The target is a six-bladed beta-propeller from Parabacteroides.

Target sequence: MGKSTILLFVLSLFTACSGTKDVKEDAGTIILEAGFEGGGKNTPFILSEVFDSVTYLPIRSDDVLIGMIGDIRYHNHRYYILDSQQNMLYVMDETGHILNSISQKGPGPTEYITLQGFDVNPSNEEISLYDNSSKRIQVYSKEGTYLRSIQVDDIIRDFAVLDNGEYLFYTSDFMKGNRRGLWRADKEGRFKEQLVTIDDKFLYGGLYPKYFRRIDDATVGLMGTEDFDRIYHITANSMSVKYKIKTDRVIPEDLRSEPVLDFDKHKGLVYTKNDYVETESLMSLTVTDMKKNMLVFYDKNTGKHWLVTEDSEIVDDIDMYMKSQFCGNNSFIGVLYPGFILSFAVLQKQFPDITSDSNPVLVISHVK

Starting minibinder sequence: MSEEIIEKMKEFIEELEKLAKEIFEKMAEKIKDTKDKRIIRNFNDTIIQMFTMIGDMEREAEILEQILEEEEE

This is the structural model for those sequences.
Amino acid sequence: MGKSTILLFVLSLFTACSGTKDVKEDAGTIILEAGFEGGGKNTPFILSEVFDSVTYLPIRSDDVLIGMIGDIRYHNHRYYILDSQQNMLYVMDETGHILNSISQKGPGPTEYITLQGFDVNPSNEEISLYDNSSKRIQVYSKEGTYLRSIQVDDIIRDFAVLDNGEYLFYTSDFMKGNRRGLWRADKEGRFKEQLVTIDDKFLYGGLYPKYFRRIDDATVGLMGTEDFDRIYHITANSMSVKYKIKTDRVIPEDLRSEPVLDFDKHKGLVYTKNDYVETESLMSLTVTDMKKNMLVFYDKNTGKHWLVTEDSEIVDDIDMYMKSQFCGNNSFIGVLYPGFILSFAVLQKQFPDITSDSNPVLVISHVK
Amino acid sequence: MSEEIIEKMKEFIEELEKLAKEIFEKMAEKIKDTKDKRIIRNFNDTIIQMFTMIGDMEREAEILEQILEEEEE
């Protein structure tokens, strides 16, 4: 009947709030109401109020055919694109030309086997690639030259590099020796500080491809800890709870600490989805009760936010409304794959040069 | 025992990927002539989410293997 297999779906944690004992929350925390009960406003969501324009940027197909885009960074007029299918990293200019690539696949000390993620240090443009097979970060220059290796003993779900060259690591897996939570390391990957500790009574089982988002050169956003209701902003010198997502059907602590996930007990409860995107001017994520989705937008310039549901009126006056997984350069970045483009006559007309041998087209939604 | 479960998980992921591809091909054929941008955008989002989820499951299998190997010590 019961299984000894333990699956922890990391959900919002409100039980850590004994008054204001969570030292990370303060008066500056932005509370975003995202409840399913009580209905939203029937105010149209006009895309041109938050976005300036949409740019379609075809990735040019010289000798490179991208399999699957796993992540994107933008810095100093360059896109850095992880091909998660082929385990390669490309450096591309703003016209879509691939300038450099990292493809040093192999078991050697300057090589890598598989790539789970990457980040770019904004101060020196060094590229950190996490080789999950060898449990190390391989650091390369933007020109693709191997620089150094950093061994990491913990199982890493995601990482980010701060502009001072130090690392942020997120470890959620329940395993002996892991530093469960958010922890900081020096430039050589040596432990410096535990910033968030995941209580051992909470068993983790979330499936998230990304936890960190590069917001600007100094600031990294983090969502997807066991506390699904909050987003952290982290710099080399500071950490805060930037947003708290307030829902009307939070998951009780006793359900989060149960050794076996019981979906019947979770029916009707509200979760944040793993689609958090944030730029300098805009933040977005989806809240769901597993039947209905509610897309949250927060305009950082005005302080307004919107709750967008399937019943909402959306005015697409900039030809944009596509959900984006990536961000950079104060833009939301989506992807149109050639197989998808070729499946629709209207897209074929829009992109007449796309063939099955083409690379994806980036959909760049410039935020105001 | 744990190796059998991981192998079954990998087989399930392969079957899910095959199904996802079949769903994409069949749905795209049914709506290929649509000019409704909202239908096209929702379909793109759904397909991206499906293949992203499959990739995430592959990563979960790799992490589980790492955990099990280290627990044997």
């Amino acid at each position: 009947m019961g299984k000894s297999t333990i699956l922890l779906f990391v959900l919002s944690l409100f039980t850590a709030c004994s008054g204001t004992k969570d030292v990370k929350e303060d008066a500056g925390t932005i509370i975003l109401e995202a409840g399913f009960e009580g209905g939203g406003k029937n105010t149209p969501f006009i895309l041109s109020e938050v976005f300036d324009s949409v740019t379609y940027l075809p990735i040019r197909s010289d000798d490179v055919l991208i399999g699957m885009i796993g992540d994107i960074r933008y810095h100093n007029h360059r896109y850095y694109i992880l091909d998660s299918q082929q385990n390669m990293l490309y450096v591309m200019d703003e016209t879509g030309h691939i300038l450099n690539s990292i493809s040093q696949k192999g078991p050697g000390p300057t090589e890598y086997i598989t790539l789970q993620g990457f980040d770019v240090n904004p101060s020196n443009e060094e590229i950190s690639l996490y080789d999950n097979s060898s449990k190390r970060i391989q650091v390369y220059s933007k020109e693709g030259t191997y620089l150094r290796s950093i061994q990491v003993d913990d199982i890493i779900r995601d990482f980010a590099v701060l502009d001072n060259g130090e690392y942020l690591f997120y470890t959620s897996d329940f395993m002996k020796g892991n530093r469960r939570g958010l922890w900081r390391a020096d430039k050589e990957g040596r432990f410096k500080e535990q910033l968030v500790t995941i209580d051992d009574k909470f068993l983790y089982g979330g499936l998230y491809p990304k936890y960190f988002r590069r917001i600007d050169d100094a600031t990294v956003g983090l969502m997807g800890t066991e506390d699904f209701d909050r987003i952290y902003h982290i710099t080399a010198n500071s950490m805060s709870v930037k947003y708290k997502i307030k829902t009307d059907r939070v998951i009780p602590e006793d359900l989060r600490s149960e050794p076996v996930l019981d979906f019947d007990k979770h029916k009707g409860l509200v979760y944040t989805k793993n689609d958090y995107v944030e730029t300098e001017s805009l933040m977005s994520l989806t809240v769901t009760d597993m039947k209905k989705n509610m897309l949250v937008f927060y305009d950082k310039n005005t302080g307004k936010h919107w709750l967008v549901t399937e019943d909402s009126e959306i005015v697409d006056d900039i030809d944009m409304y596509m959900k984006s997984q990536f961000c950079g350069n104060n833009s939301f970045i989506g992807v149109l794959y050639p197989g998808f483009i070729l499946s629709f006559a209207v897209l074929q007309k829009q992109f007449p040069d796309i063939t099955s041998d083409s690379n994806p087209v980036l959909v760049i939604s410039h935020v105001k | 025992m744990s190796e059998e479960i991981i192998e079954k998980m990998k087989e399930f992921i392969e079957e899910l990927e095959k199904l996802a591809k079949e769903i994409f091909e069949k749905m795209a054929e049914k709506i290929k002539d649509t000019k409704d941008k909202r239908i096209i955008r929702n379909f793109n989002d759904t397909i991206i989410q499906m293949f992203t989820m499959i990739g995430d499951m592959e990563r979960e299998a790799e992490i589980l293997e790492q955990i099990l190997e280290e627990e044997e010590e």

The structures and binding effects described here are all computed predictions, with no experimental measurements behind them.

Step 1. What happens to predicted affinity when we mutate the binder's isoleucine 63 to phenylalanine and glutamate 71 to leucine?

Result: Predicted affinity falls sharply. In the starting design, both residues sit on the second helix, where Ile63 rests against the target's Arg157 and Glu71 grazes its Met175 and Lys176. The mutant cannot be placed on the target with confidence, so there are no new contacts to read, and neither mutation can be blamed alone. The starting design remains the baseline, the best design so far and the one on which a step is built and judged.

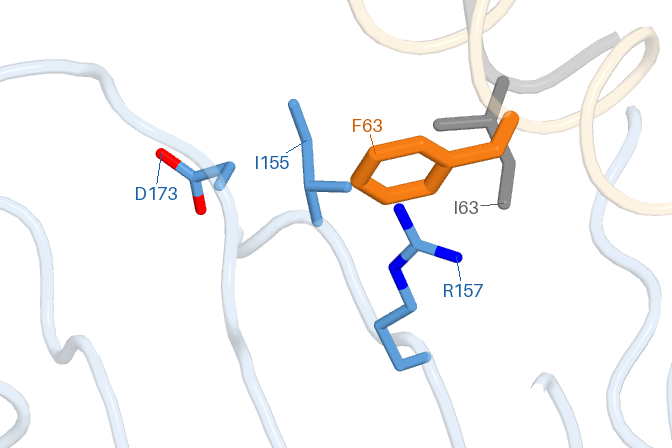
Isoleucine 63 to phenylalanine, with the old side chain in gray, the new one in orange, and the target's Ile155, Arg157 and Asp173 in blue. The close-ups each come from a single predicted structure, whose polar contacts are dashed; the text follows the consensus of the predictions, so the two can differ.

Step 2. Does changing the binder's isoleucine 40 to asparagine and aspartate 56 to methionine improve predicted affinity?

Result: No, predicted affinity drops steeply, and the baseline stays. On the second helix, Ile40 nestles against the target's Phe340 and Phe344, while Asp56 meets its Pro209. Again the mutant yields no reliable bound structure. A polar amide is plausibly a poor partner for two aromatic rings, though the methionine could also be responsible.

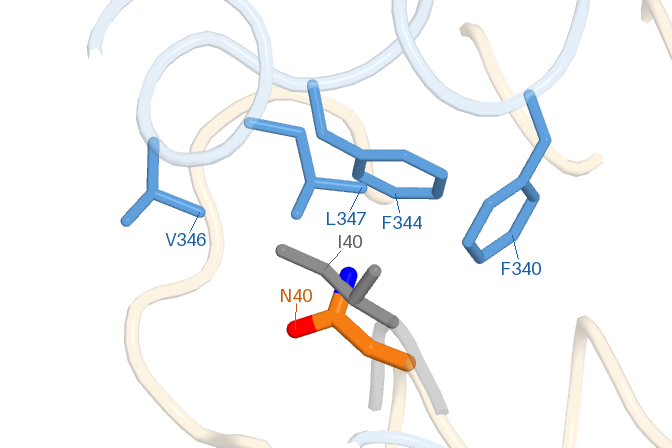
Isoleucine 40 to asparagine, beside the target's Phe340, Phe344, Val346 and Leu347.

Step 3. What does mutating the binder's phenylalanine 24 to methionine and asparagine 44 to glutamine do to modelled affinity?

Result: It leaves modelled affinity about the same, and neither mutation is kept. Phe24, on the first helix, lies against the target's Gly339 and Phe340, whereas Met24 finds no lasting partner. On the second helix, Gln44 retains asparagine's contact with Phe340, reaches the target's Met322 and hydrogen bonds to the backbone of its Val335. A loss at one position may offset a gain at the other.

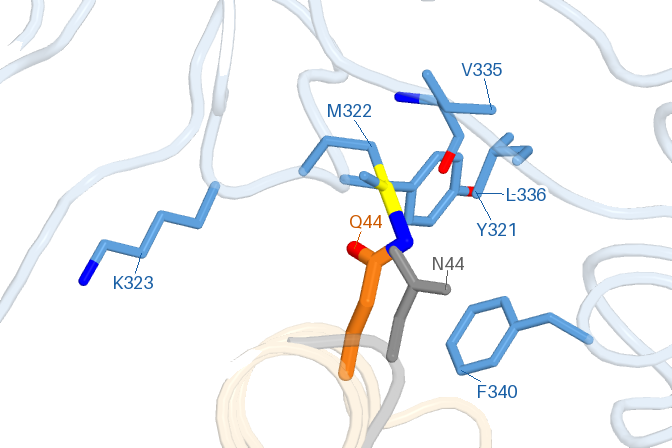
Asparagine 44 to glutamine, among target residues including Met322, Val335 and Phe340.

Step 4. Can aspartate 45 to glutamate, on the binder's second helix, be regarded as beneficial for predicted binding?

Result: No, it is predicted to be detrimental, so Asp45 stays. Both side chains lean on the target's Lys323, and glutamate adds a hydrogen bond to that residue's backbone. The binder's Lys37 also gains one to the backbone of the target's Asp316. These contacts do not explain the decline, a reminder that extra hydrogen bonds need not make a better design.

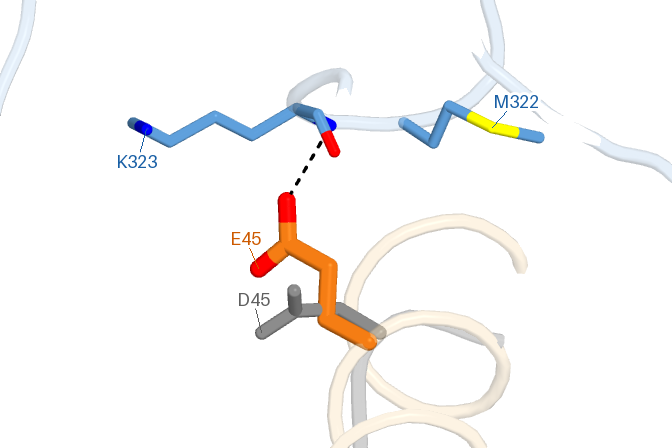
Aspartate 45 to glutamate, next to the target's Met322 and Lys323.

Step 5. How does computed affinity respond to phenylalanine 43 to histidine and aspartate 56 to glutamate, both on the binder's second helix?

Result: Computed affinity holds roughly steady, and the baseline is unchanged. His43 sits against the target's Phe340 and Phe344 as phenylalanine does, suggesting that another flat ring can serve here. The longer Glu56 extends from the target's Pro209 to its Leu207 and Tyr208. Elsewhere contacts come and go, with the binder's Lys37 losing its salt bridge to the target's Asp319 but touching Asp316 and Met320.

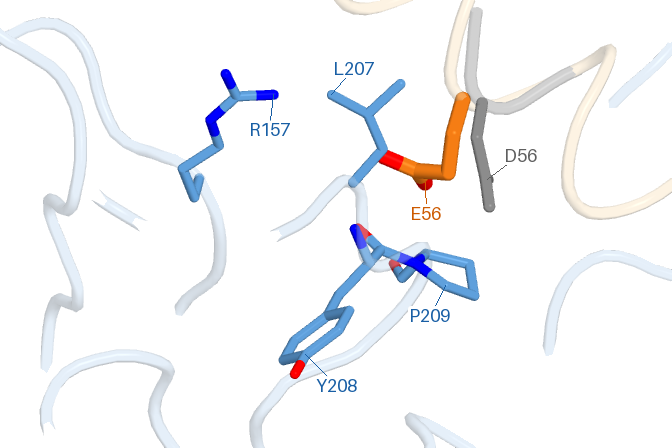
Aspartate 56 to glutamate, with the target's Arg157, Leu207, Tyr208 and Pro209.

Step 6. Is predicted affinity improved by glycine 55 to glutamine and isoleucine 63 to tyrosine on the binder's second helix?

Result: Yes, predicted affinity improves, and both mutations enter the baseline. Gly55 has no side chain and no persistent contact. Gln55 reaches the target's Met68 and Ser84, hydrogen bonding to both the backbone and side chain of the serine. Tyr63 preserves isoleucine's packing against the target's Arg157 and adds a hydrogen bond to its Gln116.

Both new side chains seem to suit this partly polar surface, although their contributions cannot be separated. Position 63 evidently has room for a ring, so bulk alone is unlikely to explain step 1.

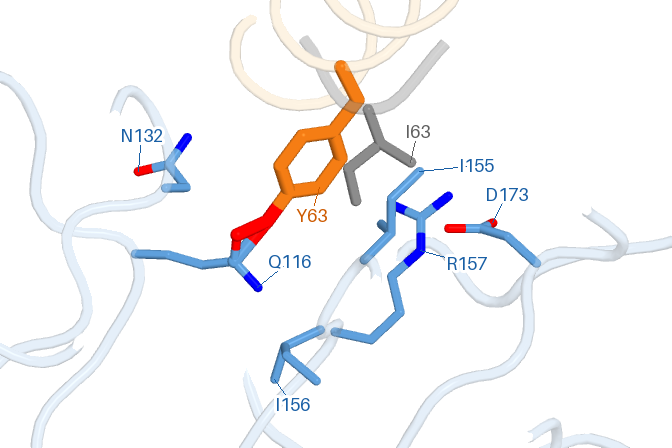
Isoleucine 63 to tyrosine, near target residues including Gln116, Asn132 and Arg157.

Step 7. What do the binder mutations isoleucine 31 to tyrosine and glutamate 70 to aspartate do to expected affinity?

Result: They raise expected affinity, and both are carried forward. On the first helix, Ile31 presses against the target's Phe344, which Tyr31 only brushes. On the second, Asp70 keeps the salt bridge that glutamate makes with the target's Lys135. The binder's Phe24 also loses touch with the target's Gly339. With nothing visibly gained, the contacts leave this improvement unexplained.

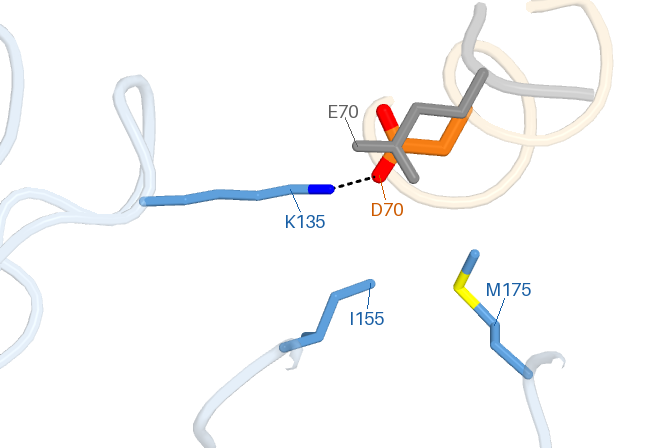
Glutamate 70 to aspartate, alongside the target's Lys135, Ile155 and Met175.

Step 8. Do aspartate 45 to alanine and arginine 59 to histidine, on the binder's second helix, benefit modelled binding?

Result: No, modelled binding suffers, and the pair is dropped. In the current baseline, Asp45 rests on the target's Lys323 and hydrogen bonds to its backbone, while the small Ala45 makes no stable contact. Arg59 lies along the target's Gln116 and bonds to the backbone of its Pro209, but His59 merely skims the proline. Both replacements shorten a side chain and give up hydrogen bonding, so either could account for the decline.

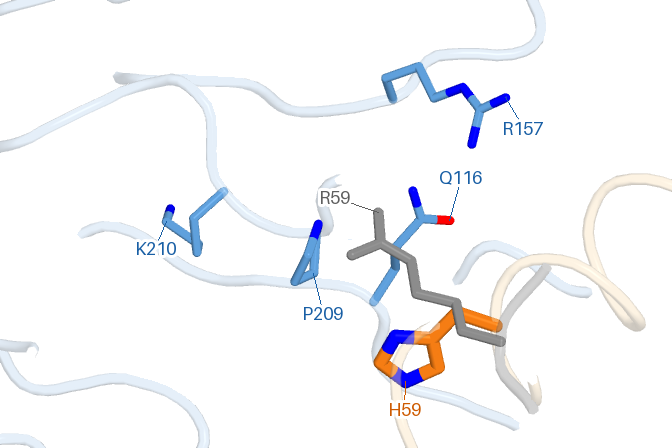
Arginine 59 to histidine, with the target's Gln116, Arg157, Pro209 and Lys210.

Step 9. What happens to predicted affinity when arginine 41 to aspartate is introduced into the binder's second helix?

Result: Predicted affinity rises, making this the new baseline. Arg41 forms a salt bridge with the target's Asp311 and contacts its Ile314, Tyr321 and Met322. Asp41 gives up the bridge, settles against Tyr321, Met322 and Lys323, and hydrogen bonds to the backbone of the latter two. A short carboxylate is a good acceptor for backbone amides, which probably explains its fit to this loop.

Nearby binder residues adjust too. Lys37 gains a salt bridge to the target's Asp316 and a bond to its Met320 backbone, and Arg38 bonds to its Thr309 backbone, though Asp45 loses its backbone bond to Lys323. The benefit may come from this whole rearranged network.

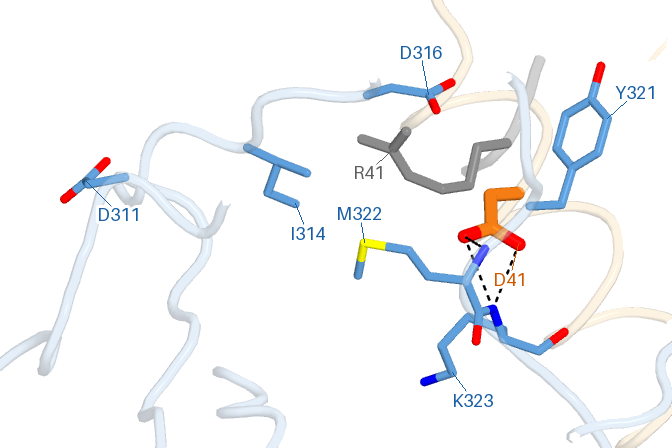
Arginine 41 to aspartate, among target residues including Asp311, Tyr321, Met322 and Lys323.

Step 10. Does methionine 53 to arginine, on the binder's second helix, improve computed affinity?

Result: No, computed affinity is essentially steady, and Met53 remains. Methionine has no consistent contact here, while arginine reaches the target's Tyr208. Arginine often pairs well with aromatic rings, but this contact may only just repay the cost of pinning down a long, flexible side chain.

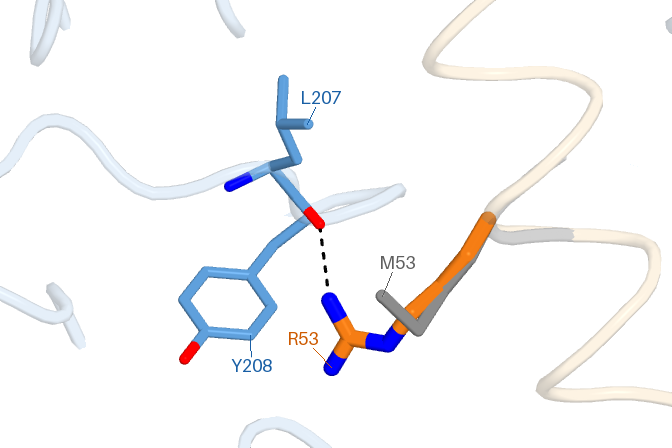
Methionine 53 to arginine, beside the target's Leu207 and Tyr208.

Step 11. What does changing the binder's threonine 34 to asparagine and lysine 37 to tyrosine do to predicted affinity?

Result: It lowers predicted affinity, so the baseline stands. Thr34, in the loop between the helices, touches the target's Phe344, whereas Asn34 only grazes its Val346. On the second helix, Lys37 forms salt bridges with the target's Asp316 and Asp319, bonds to its Met320 backbone and lies against its Tyr321. Tyr37 offers only packing against Asp316 and Met320.

The binder's Ile40 and Asp41 also lose contact with Tyr321, and Asp41 loses its bond to the target's Met322 backbone. Removing a positive charge from beside an acidic loop is a likely cause, although the mutation at position 34 may contribute.

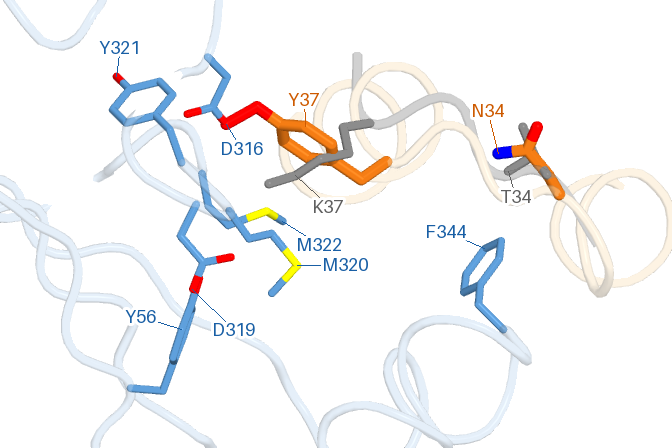
Lysine 37 to tyrosine and threonine 34 to asparagine, with target residues including Asp316, Asp319, Met320 and Phe344.

Step 12. Can aspartate 45 to glutamine with glutamate 60 to leucine, on the binder's second helix, be called beneficial for predicted binding?

Result: No, the pair is predicted to make little difference and is not adopted. Gln45 keeps aspartate's packing against the target's Lys323 and its hydrogen bond to Gln325, but loses the salt bridge Asp45 now makes with that lysine. Leu60 gives up a salt bridge to the target's Arg157 and most of the contact with its Leu207, which the binder's Met57 now touches. It also removes a negative charge from near the target's Asp173, and that relief may balance the losses.

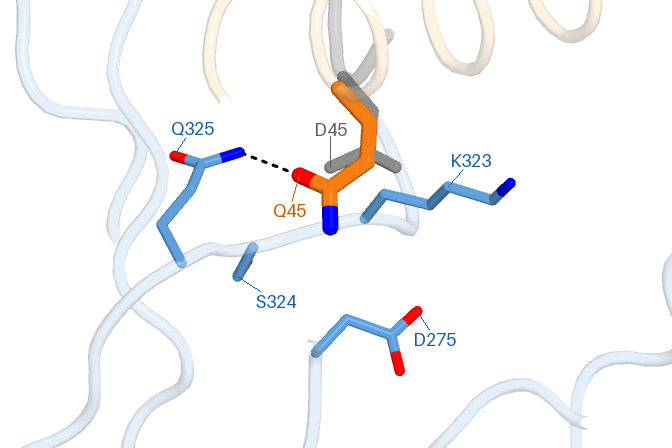
Aspartate 45 to glutamine, near the target's Asp275, Lys323, Ser324 and Gln325.

Step 13. What becomes of modelled affinity when we change the binder's arginine 59 to lysine?

Result: Modelled affinity stays about level, and Arg59 is retained. In this baseline, the second-helix arginine only skims the target's Ser84, Leu115, Gln116 and Asn132, and lysine brushes the same residues apart from Asn132. Swapping one long, positive side chain for another at such a loose contact probably disturbs little.

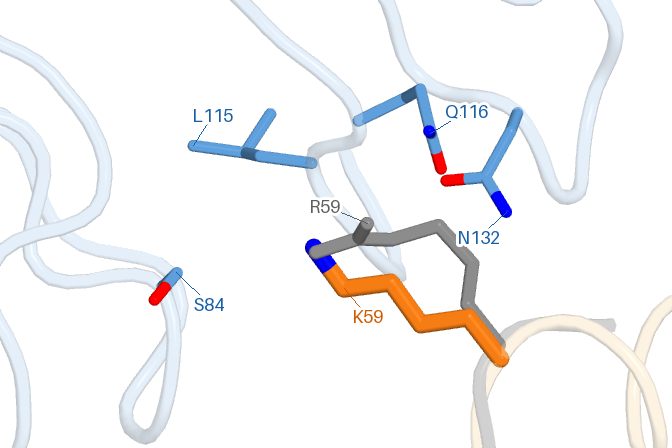
Arginine 59 to lysine, with the target's Ser84, Leu115, Gln116 and Asn132.

The best design overall comes from step 9. It combines isoleucine 31 to tyrosine, arginine 41 to aspartate, glycine 55 to glutamine, isoleucine 63 to tyrosine and glutamate 70 to aspartate. It is predicted to bind far better than the starting design, with a confidently modelled interface.

Final sequence: MSEEIIEKMKEFIEELEKLAKEIFEKMAEKYKDTKDKRIIDNFNDTIIQMFTMIQDMEREAEYLEQILEDEEE

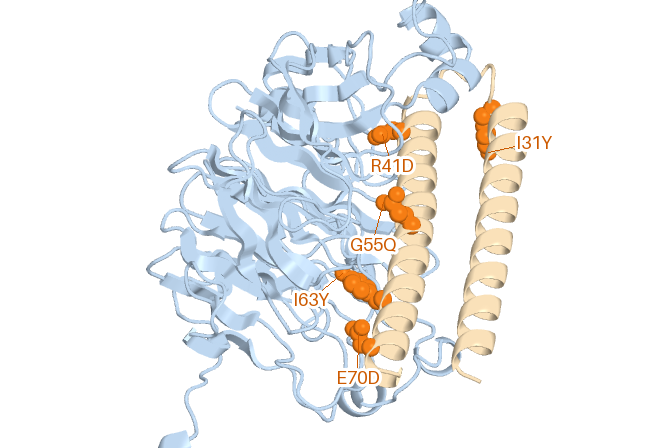
The whole final complex, with the target in pale blue, the binder in pale orange and the side chains that differ from the start as orange spheres.

So what does this target want from a binder? The predictions favor a long helix that matches several kinds of surface. The binder's Ile40 and Phe43, helped by Phe24 and Thr34, supply nonpolar cover for the target's Phe340 and Phe344. Along the target loop from Asp316 to Lys323, the favored binder residues are a positive Lys37 and a short, hydrogen-bond-accepting Asp41, the only improvement traced to a single mutation. Nearby, Asn44 bonds to the target's Val335 backbone and Asp45 engages its Lys323 and Gln325.

Farther along, the predictions favor a polar Gln55 reaching the target's Ser84, introduced together with Tyr63. Neither Tyr63 nor the Tyr31 and Asp70 pair is among the final model's main contacts, so their roles are less certain. Binder positions 53 and 59 tolerate arginine and lysine, respectively.

The predictions argue against glutamate at binder position 45. With less certainty, because these mutations come in pairs, they also discourage making position 40 polar, removing the charge at 37, combining Ala45 with His59, and combining Phe63 with Leu71.